User: The target is a rhodanese domain-containing protein from Pradovirus.

Target sequence: MIHDNSAIHDARLSEIAAMLKEQGFKNVGIFKSGSAYYGRENPPDYDIVVRLLNCNLSNWIGLMKDLGWSDCAEDAGCIPIGGDGRTPGYGQVWCSVRKDDVNIIATTEDVWFYREQAATELVRKFASEEGEPLPKEEVIELFRLVRDGKEAG

Starting binder sequence: SITEAFLDLLKEEVEKVKKTATSGAEKALAAAAEETLDKYYDPEKLKSMNEEELREYRKQIIAAFSGRNPDALLATAARLRKLN

Predicted complex (target, then binder):
């Protein structure tokens, strides 16, 4: 069955959007993602993807730690979405910080952000057609296909 | 179905790419996208597919278009998001 988690997920998104505004971020991109968005019953967390235009990810992680968030390096259960995630020679493309039941996935790269959003929406709609959440392996594969254009498998 | 809507929207986005292509390279890419669409735009084939076949079918479409026309795929996903 597809579970509708939107009431809680939207509340979390509004809280994060308000926090970003309070911290002075402008022109922030933001969308819901993750298993809660794909219809999972009793999701373990609520993923929020953000695009930041006026900082680097190291400074973002530092800010979020000062606000009580843990980064991926401090959380044994924090696994970067999309595997490696890093661009050789340029640092990370995205990072993850967590607090309570919220996971914020942040990027400073527009192309990555819009491809993630497209993959998110395809996964959500295909789960809706199936009438149940897609298997995790299939979700990972769909994200890889949208990001890289590689054949599944 | 969502898969039918996805393919219909993708067809519309490929047509937009064809109309806006001006350089020789852009026109070649548009022609390749149209050729790929013709392989997959088959409503009768969709009616004959079971769930496993349908899952593989739409992955093949995504893979084919992400390599040839990522902008059409991204625009299609954005439009699909707005459907109920």
């Amino acid at each position: 069955m597809i579970h509708d988690n939107s009431a809680i997920h939207d509340a979390r998104l509004s809280e994060i959007a308000a926090m970003l505004k309070e911290q002075g971020f402008k022109n922030v991109g933001i969308f819901k993602s993750g298993s809660a968005y794909y219809g999972r019953e009793n999701p373990p967390d609520y993923d929020i993807v953000v695009r930041l235009l006026n900082c680097n990810l190291s400074n973002w992680i530092g800010l979020m730690k000062d606000l009580g968030w843990s980064d991926c390096a401090e959380d044994a259960g924090c696994i970067p979405i999309g595997g490696d995630g890093r661009t050789p020679g340029y640092g990370q493309v995205w990072c993850s910080v967590r607090k309570d039941d919220v996971n914020i996935i942040a990027t400073t790269e527009d192309v990555w952000f819009y491809r993630e959003q497209a993959a998110t929406e395809l996964v959500r709609k295909f789960a809706s057609e199936e009438g149940e959440p897609l298997p995790k392996e299939e979700v990972i594969e769909l994200f890889r296909l949208v990001r890289d254009g590689k054949e599944a498998g | 179905s969502i898969t039918e809507a996805f393919l219909d929207l993708l067809k519309e986005e490929v047509e937009k790419v064809k109309k806006t292509a001006t350089s020789g390279a852009e026109k070649a890419l548009a022609a390749a996208a149209e050729e790929t669409l013709d392989k997959y735009y088959d409503p009768e084939k969709l009616k004959s597919m079971n769930e496993e076949e349908l899952r593989e079918y739409r992955k093949q479409i995504i893979a084919a278009f992400s390599g040839r026309n990522p902008d059409a795929l991204l625009a299609t996903a954005a439009r699909l998001r707005k459907l109920n």

All structures here, and all verdicts on whether a change helps or hurts binding, are computed rather than measured.

Would the binder variant Lys59Ser/Leu73Tyr/Arg81Phe outcompete the starting design for the target?

Model: No, it is predicted to lose badly. Originally, binder Lys59 forms a salt bridge with target Glu141, Leu73 grazes target Leu122, and Arg81 rests against target Glu121. The variant has no reliable placement, and this step alone cannot apportion the blame.

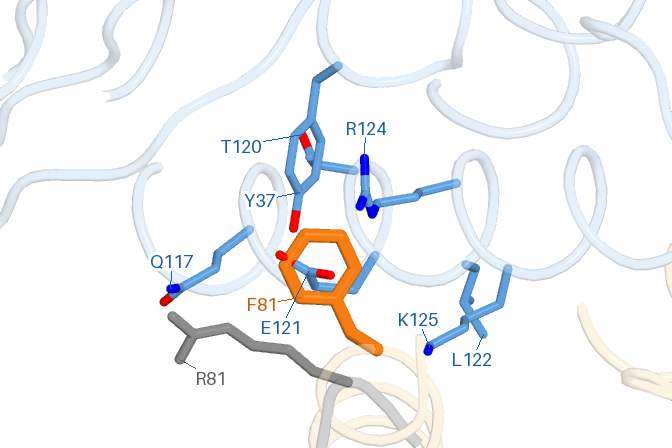
Arg81Phe is overlaid on the earlier pose, old side chain gray and new orange, with target residues including Glu121 and Lys125 in blue. Dashes in these pictures mark polar contacts in a single prediction; the description keeps to bonds found in a majority of the models.

User: What happens to binding with Ala77Phe?

Model: It likely drops sharply. Binder Ala77, in helix 5, sits against target Ala118 and Leu122. The variant finds no convincing fit, which suggests too little room for a ring.

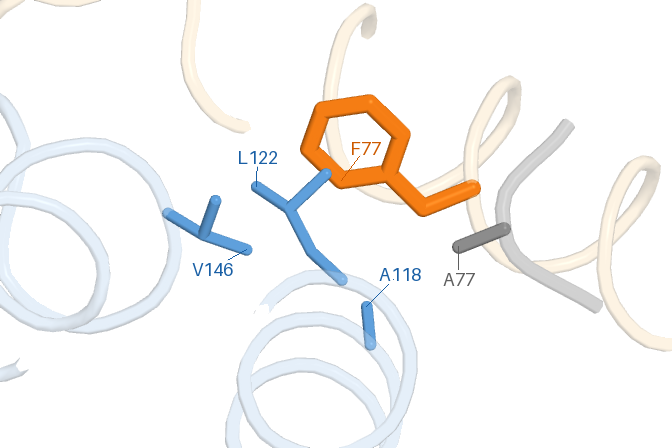
Ala77Phe is shown with target Ala118, Leu122 and Val146.

User: How does Leu73Tyr alone alter the interaction?

Model: The predicted interaction is greatly diminished. Binder Leu73 only brushes target Leu122, yet tyrosine leaves the docking uncertain. Its hydroxyl may be poorly suited to this nonpolar surface.

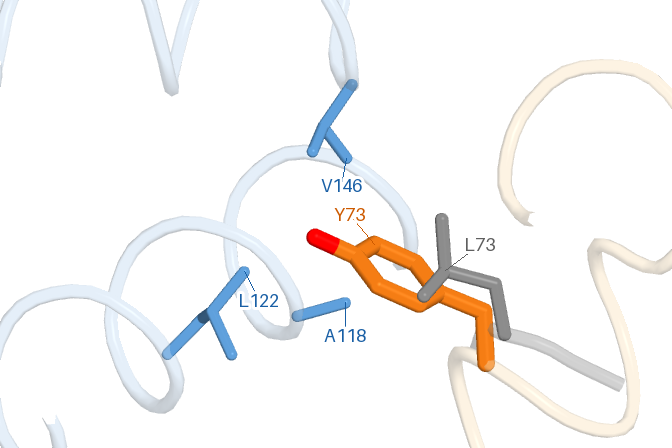
Leu73Tyr appears beside target Ala118, Leu122 and Val146.

User: Does Asn84Phe bind less or more avidly than the current lead, still the starting design?

Model: Far less avidly, by prediction. Asn84, the binder's last residue, lightly touches target Lys125. With phenylalanine no dependable complex emerges, a loss that so slight a contact does not explain.

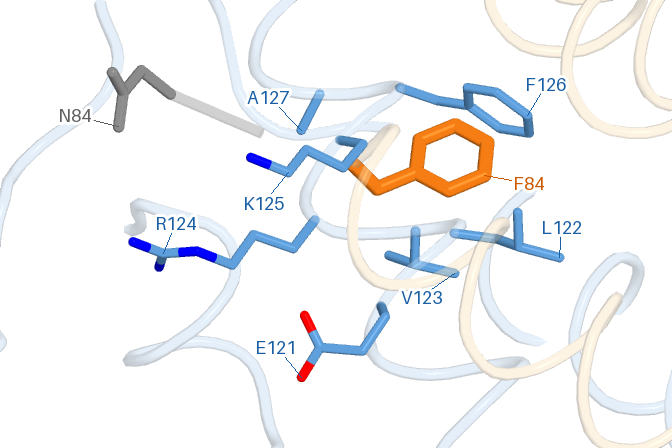
Asn84Phe is overlaid on the earlier pose near target Arg124 and Lys125.

User: Would Ala77Val outcompete the current lead?

Model: No, it would likely lose heavily. Valine adds just two methyl groups where the binder meets target Ala118 and Leu122, but the placement becomes unreliable. Even modest branching seems too much here.

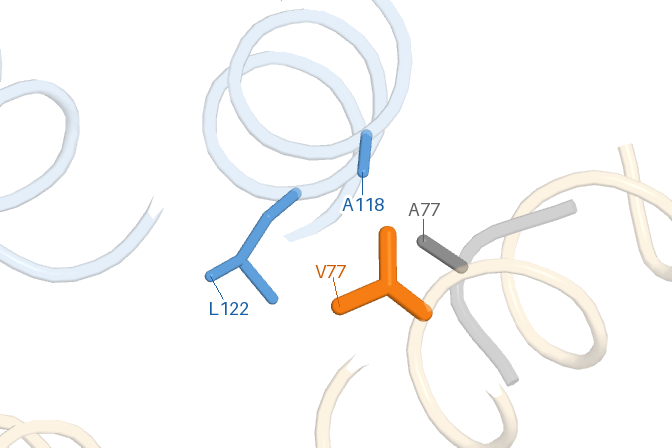
Ala77Val is shown with target Ala118 and Leu122.

User: What does Arg81Tyr do to binding?

Model: It likely falls steeply. Binder Arg81 lies against target Glu121, while the tyrosine variant has no clear docking position. A flexible, positive side chain may suit that acidic neighbour better than a neutral ring.

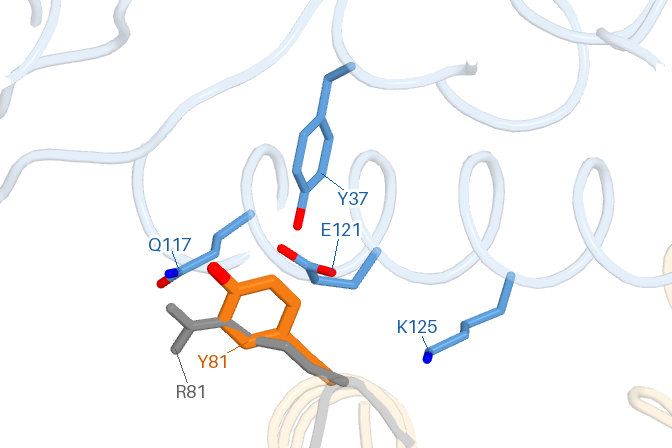
Arg81Tyr is overlaid on the earlier pose beside target Gln117 and Glu121.

User: How does Thr3Glu/Pro70Ser/Asn84Gln affect the interaction?

Model: It is predicted to weaken severely. Binder Thr3 hydrogen-bonds to target Glu129, while Pro70 and Asn84 skim target Arg115 and Lys125, respectively. The variant's arrangement is unresolved. A new glutamate could repel target Glu129, but that change is not tested alone.

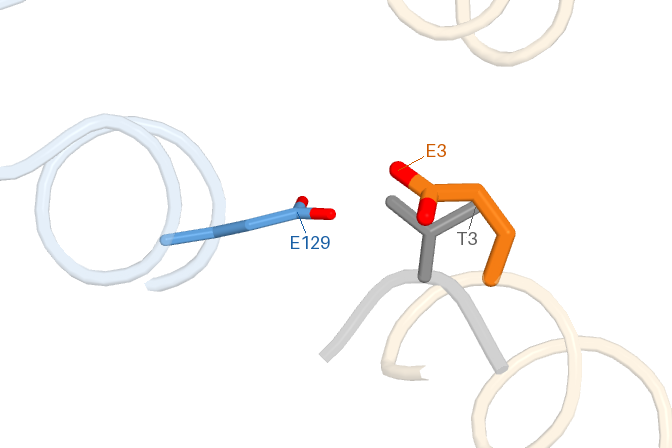
Thr3Glu appears with target Glu129.

User: Is Arg58Trp a less or more avid binder than the current lead?

Model: It is expected to be far less avid. Binder Arg58, in helix 4, leans on target Phe126 and forms salt bridges with target Glu129 and Glu130. Tryptophan cannot supply that charge, which may be why no credible fit appears.

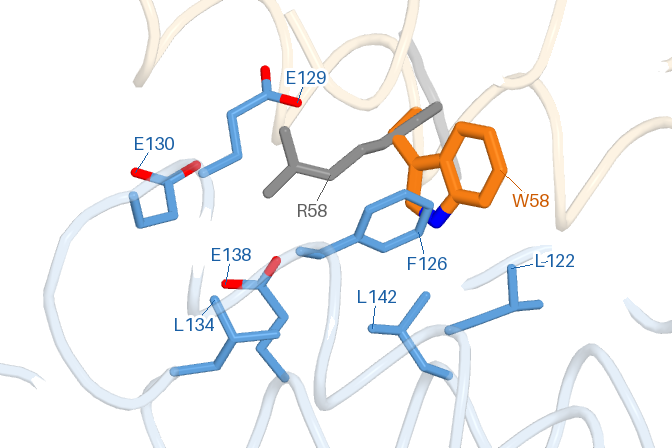
Arg58Trp is overlaid on the earlier pose among target Phe126, Glu129 and Glu130.

User: Would Glu51Asn/Arg55Tyr/Pro70Ala beat the current lead to the target?

Model: No, it would likely fall far behind. Binder Glu51 lies near the like-charged target Glu130, Arg55 pairs with target Glu130 and Glu138, and Pro70 grazes target Arg115. The variant cannot be placed reliably. Losing the arginine's salt bridges could outweigh any relief from repulsion, though the changes are not separated.

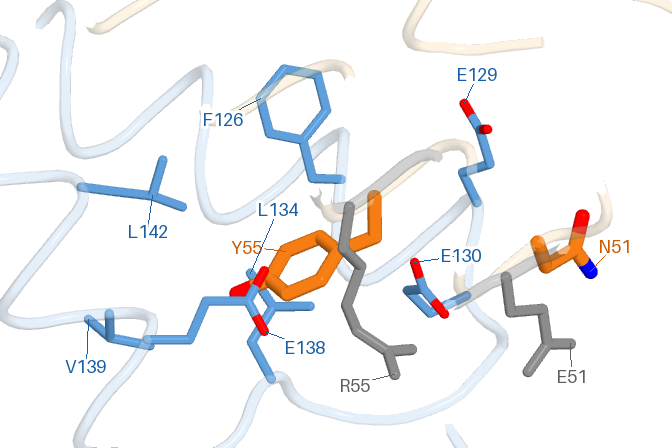
Arg55Tyr and Glu51Asn are overlaid on the earlier pose near target Glu130 and Glu138.

User: What happens to binding with Glu51Val?

Model: It likely goes up. Valine only brushes target Glu130, so the benefit probably comes from removing the negative charge beside it. Binder Arg55 also gains contact with target Pro135, and binder Lys59 switches its salt bridge from target Glu141 to Glu138. This variant becomes the current lead.

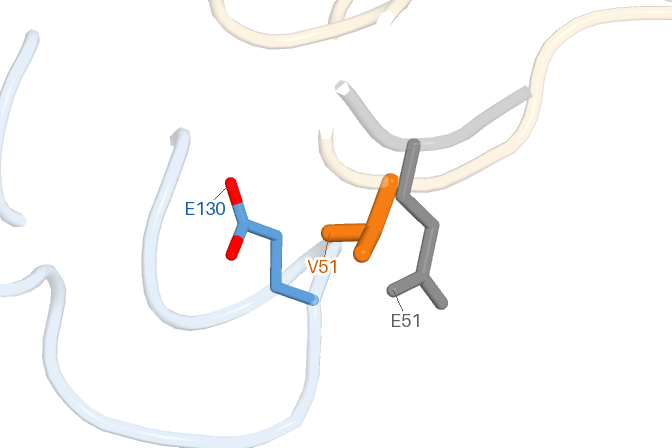
Glu51Val is shown with target Glu130.

User: How does adding Arg55Lys/Arg68His/Leu83Lys alter the interaction?

Model: The modelled interaction is much diminished. Binder Arg55 forms a salt bridge with target Glu130, Arg68 has no lasting contact, and the Leu83 backbone hydrogen-bonds to target Lys125. Although position 55 stays positive, the docking becomes uncertain, and no single change can be blamed.

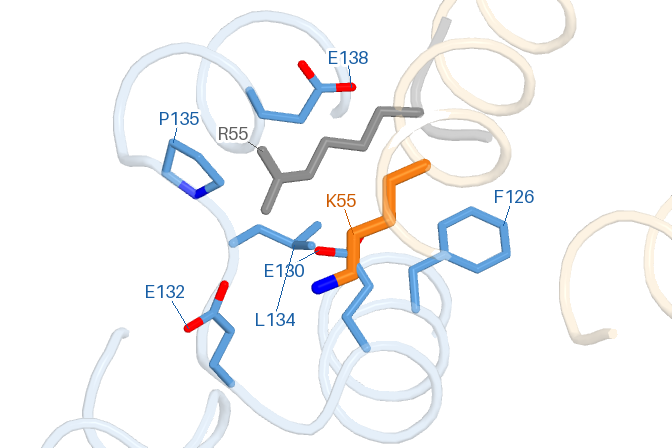
Arg55Lys is overlaid on the earlier pose beside target Glu130, Pro135 and Glu138.

User: Does Arg81Ile bind less or more avidly than the current lead?

Model: Much less avidly, according to the prediction. Both side chains rest against target Glu121, so the contacts alone do not explain it. Losing positive charge near that glutamate is one possible cause.

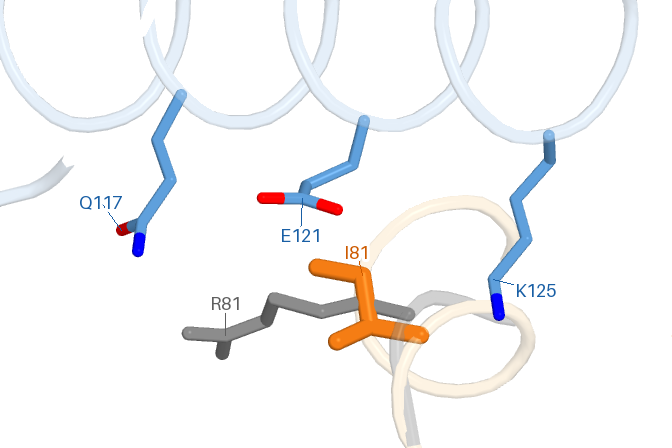
Arg81Ile appears with target Gln117, Glu121 and Lys125.

User: Would Ile2Ala/Arg58Lys/Ala77Phe outcompete the current lead?

Model: No, it is expected to lose by a wide margin. Binder Ile2 and Arg58 both engage target Phe126 and Glu129, and Ala77 meets target Ala118 and Leu122. The variant lacks a trustworthy fit. Ala77Phe is damaging alone in the starting design and may suffice here.

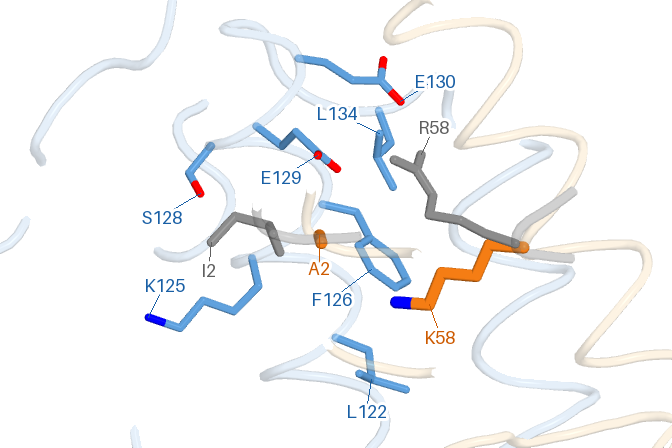
Ile2Ala and Arg58Lys are overlaid on the earlier pose near target Phe126, Glu129 and Glu130.

User: What does Phe6Tyr do to binding?

Model: It likely plummets. Binder Phe6, in helix 1, nestles against target Leu122 and Phe126. Tyrosine leaves the complex ill-defined, perhaps because burying a hydroxyl against nonpolar side chains is costly.

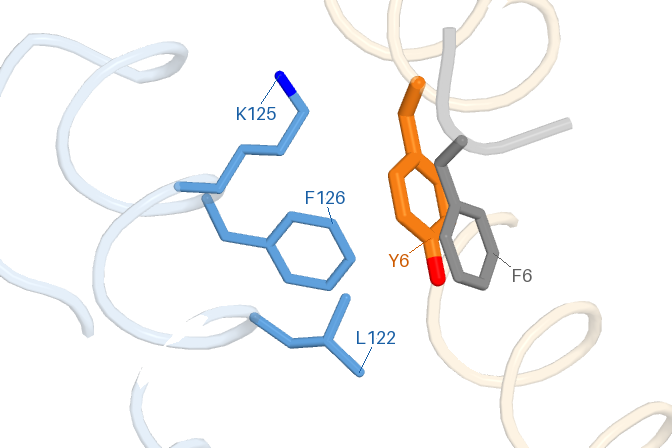
Phe6Tyr is shown with target Leu122, Lys125 and Phe126.

User: How does Arg81Asn affect the interaction?

Model: The predicted interaction is diminished. Asparagine keeps the contact with target Glu121, but binder Ser66 loses its hydrogen bond to the backbone of target Leu145. Aromatic, branched and polar replacements all fare worse, suggesting that arginine's charge or reach matters.

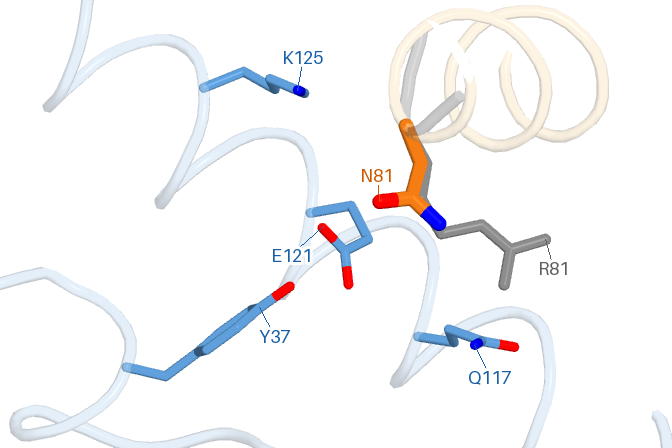
Arg81Asn appears beside target Gln117, Glu121 and Lys125.

User: With binder Val51 in place, does Ala77Phe bind less or more avidly than the current lead?

Model: Far less avidly, as modelled. Alanine's fit against target Ala118 and Leu122 again gives way to uncertain docking, consistent with crowding that a change at position 51 cannot relieve.

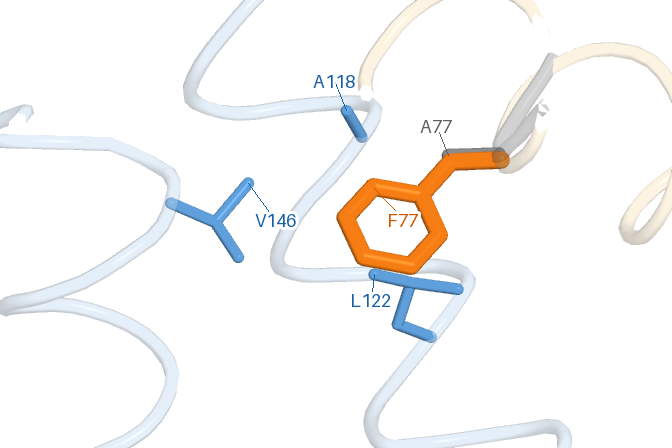
Ala77Phe is overlaid on the earlier pose with target Ala118, Leu122 and Val146.

User: Would Ile2Ala alone outcompete the current lead?

Model: No, it is predicted to lose. Alanine still touches target Lys125 and Phe126 and keeps its backbone hydrogen bond to target Glu129, but no longer nestles against that glutamate, and the binder sits differently. Isoleucine's bulk may help position helix 1.

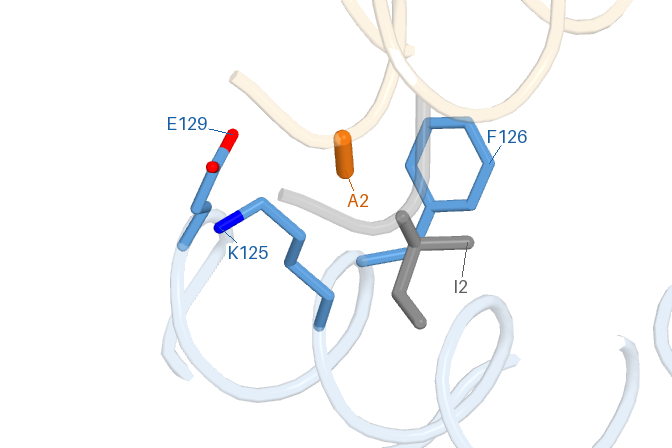
Ile2Ala is shown near target Lys125, Phe126 and Glu129, with the old binder laid onto the new pose.

User: What happens to binding with Val51Arg/Asn69Phe/Leu73Phe?

Model: It likely rises. Where valine made only a glancing contact, binder Arg51 forms salt bridges with target Glu130 and Glu132. Binder Phe73 presses against target Leu122 and Val146, whereas leucine only skimmed the latter. Binder loop position 69 has no lasting contact before or after.

Elsewhere, the backbone of binder Ser66 gains a hydrogen bond to target Arg115, while binder Arg55, Ile62 and Ala63 lose close packing with target Glu130, Phe126 and Leu145, respectively. Charge pairing and a ring without tyrosine's hydroxyl could both help, but neither is isolated. All three changes carry forward into the current lead.

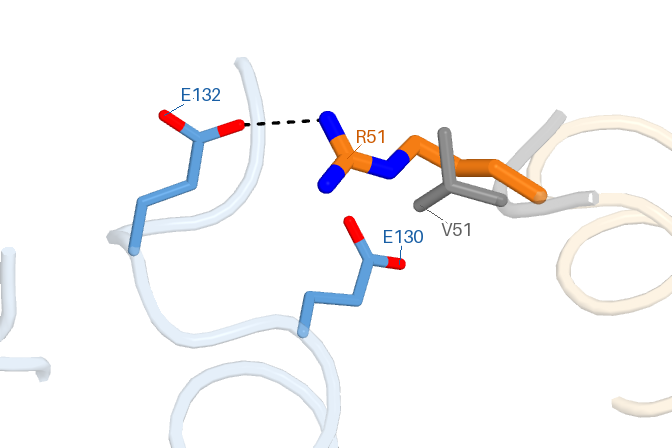
Val51Arg is shown with target Glu130 and Glu132.

User: How does Ile62Val/Gly67Tyr/Leu80Val alter the interaction?

Model: It leaves the predicted interaction about the same. Binder Val62 keeps contact with target Leu145 but gives up Leu122, which binder Val80 picks up alongside its existing partner, target Lys125. Binder Tyr67 lies against target Asp148 and Gly149, where glycine only brushed target Arg115 and Gly149. Gains and losses may cancel, and these changes are not kept.

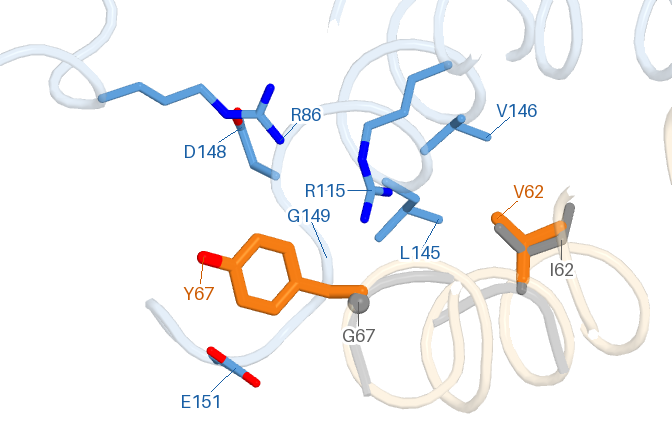
Ile62Val and Gly67Tyr appear with target Leu145, Asp148 and Gly149.

User: Which design is best overall, and what does this target want from a binder?

Model: The best carries Glu51Arg/Asn69Phe/Leu73Phe relative to the start and is predicted to bind far better. Its sequence is: SITEAFLDLLKEEVEKVKKTATSGAEKALAAAAEETLDKYYDPEKLKSMNREELREYRKQIIAAFSGRFPDAFLATAARLRKLN

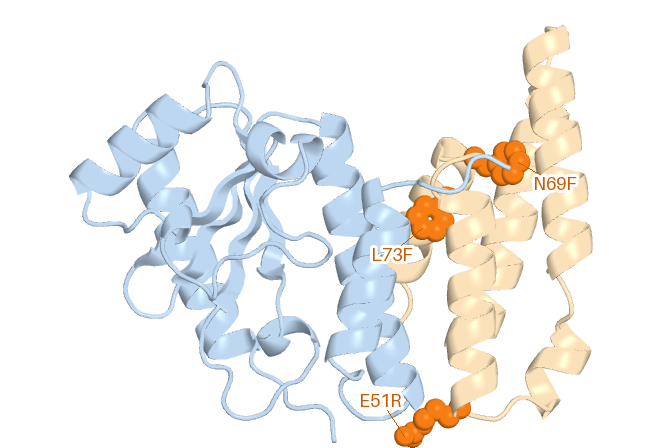
The final complex shows the target in pale blue and the binder in pale orange, with side chains that differ from the start as orange spheres.

The predictions favor positive side chains along binder helix 4, where Arg51, Arg55, Arg58 and Lys59 face the target's acidic Glu129, Glu130, Glu132 and Glu138. They also favor keeping binder Arg81 beside target Glu121.

Around target Leu122, Phe126, Leu145 and Val146, they favor nonpolar groups of suitable size: binder Ile2, Phe6, Ile62 and Phe73, with a small Ala77. Hydrogen bonds from binder Thr3, Ser66 and the Leu83 backbone complete the modelled interface.

They argue against a negative charge at binder position 51, tyrosine at 6 or 73, extra bulk at 77, trimming Ile2 to alanine, tryptophan at 58, neutral replacements at 81 and phenylalanine at 84.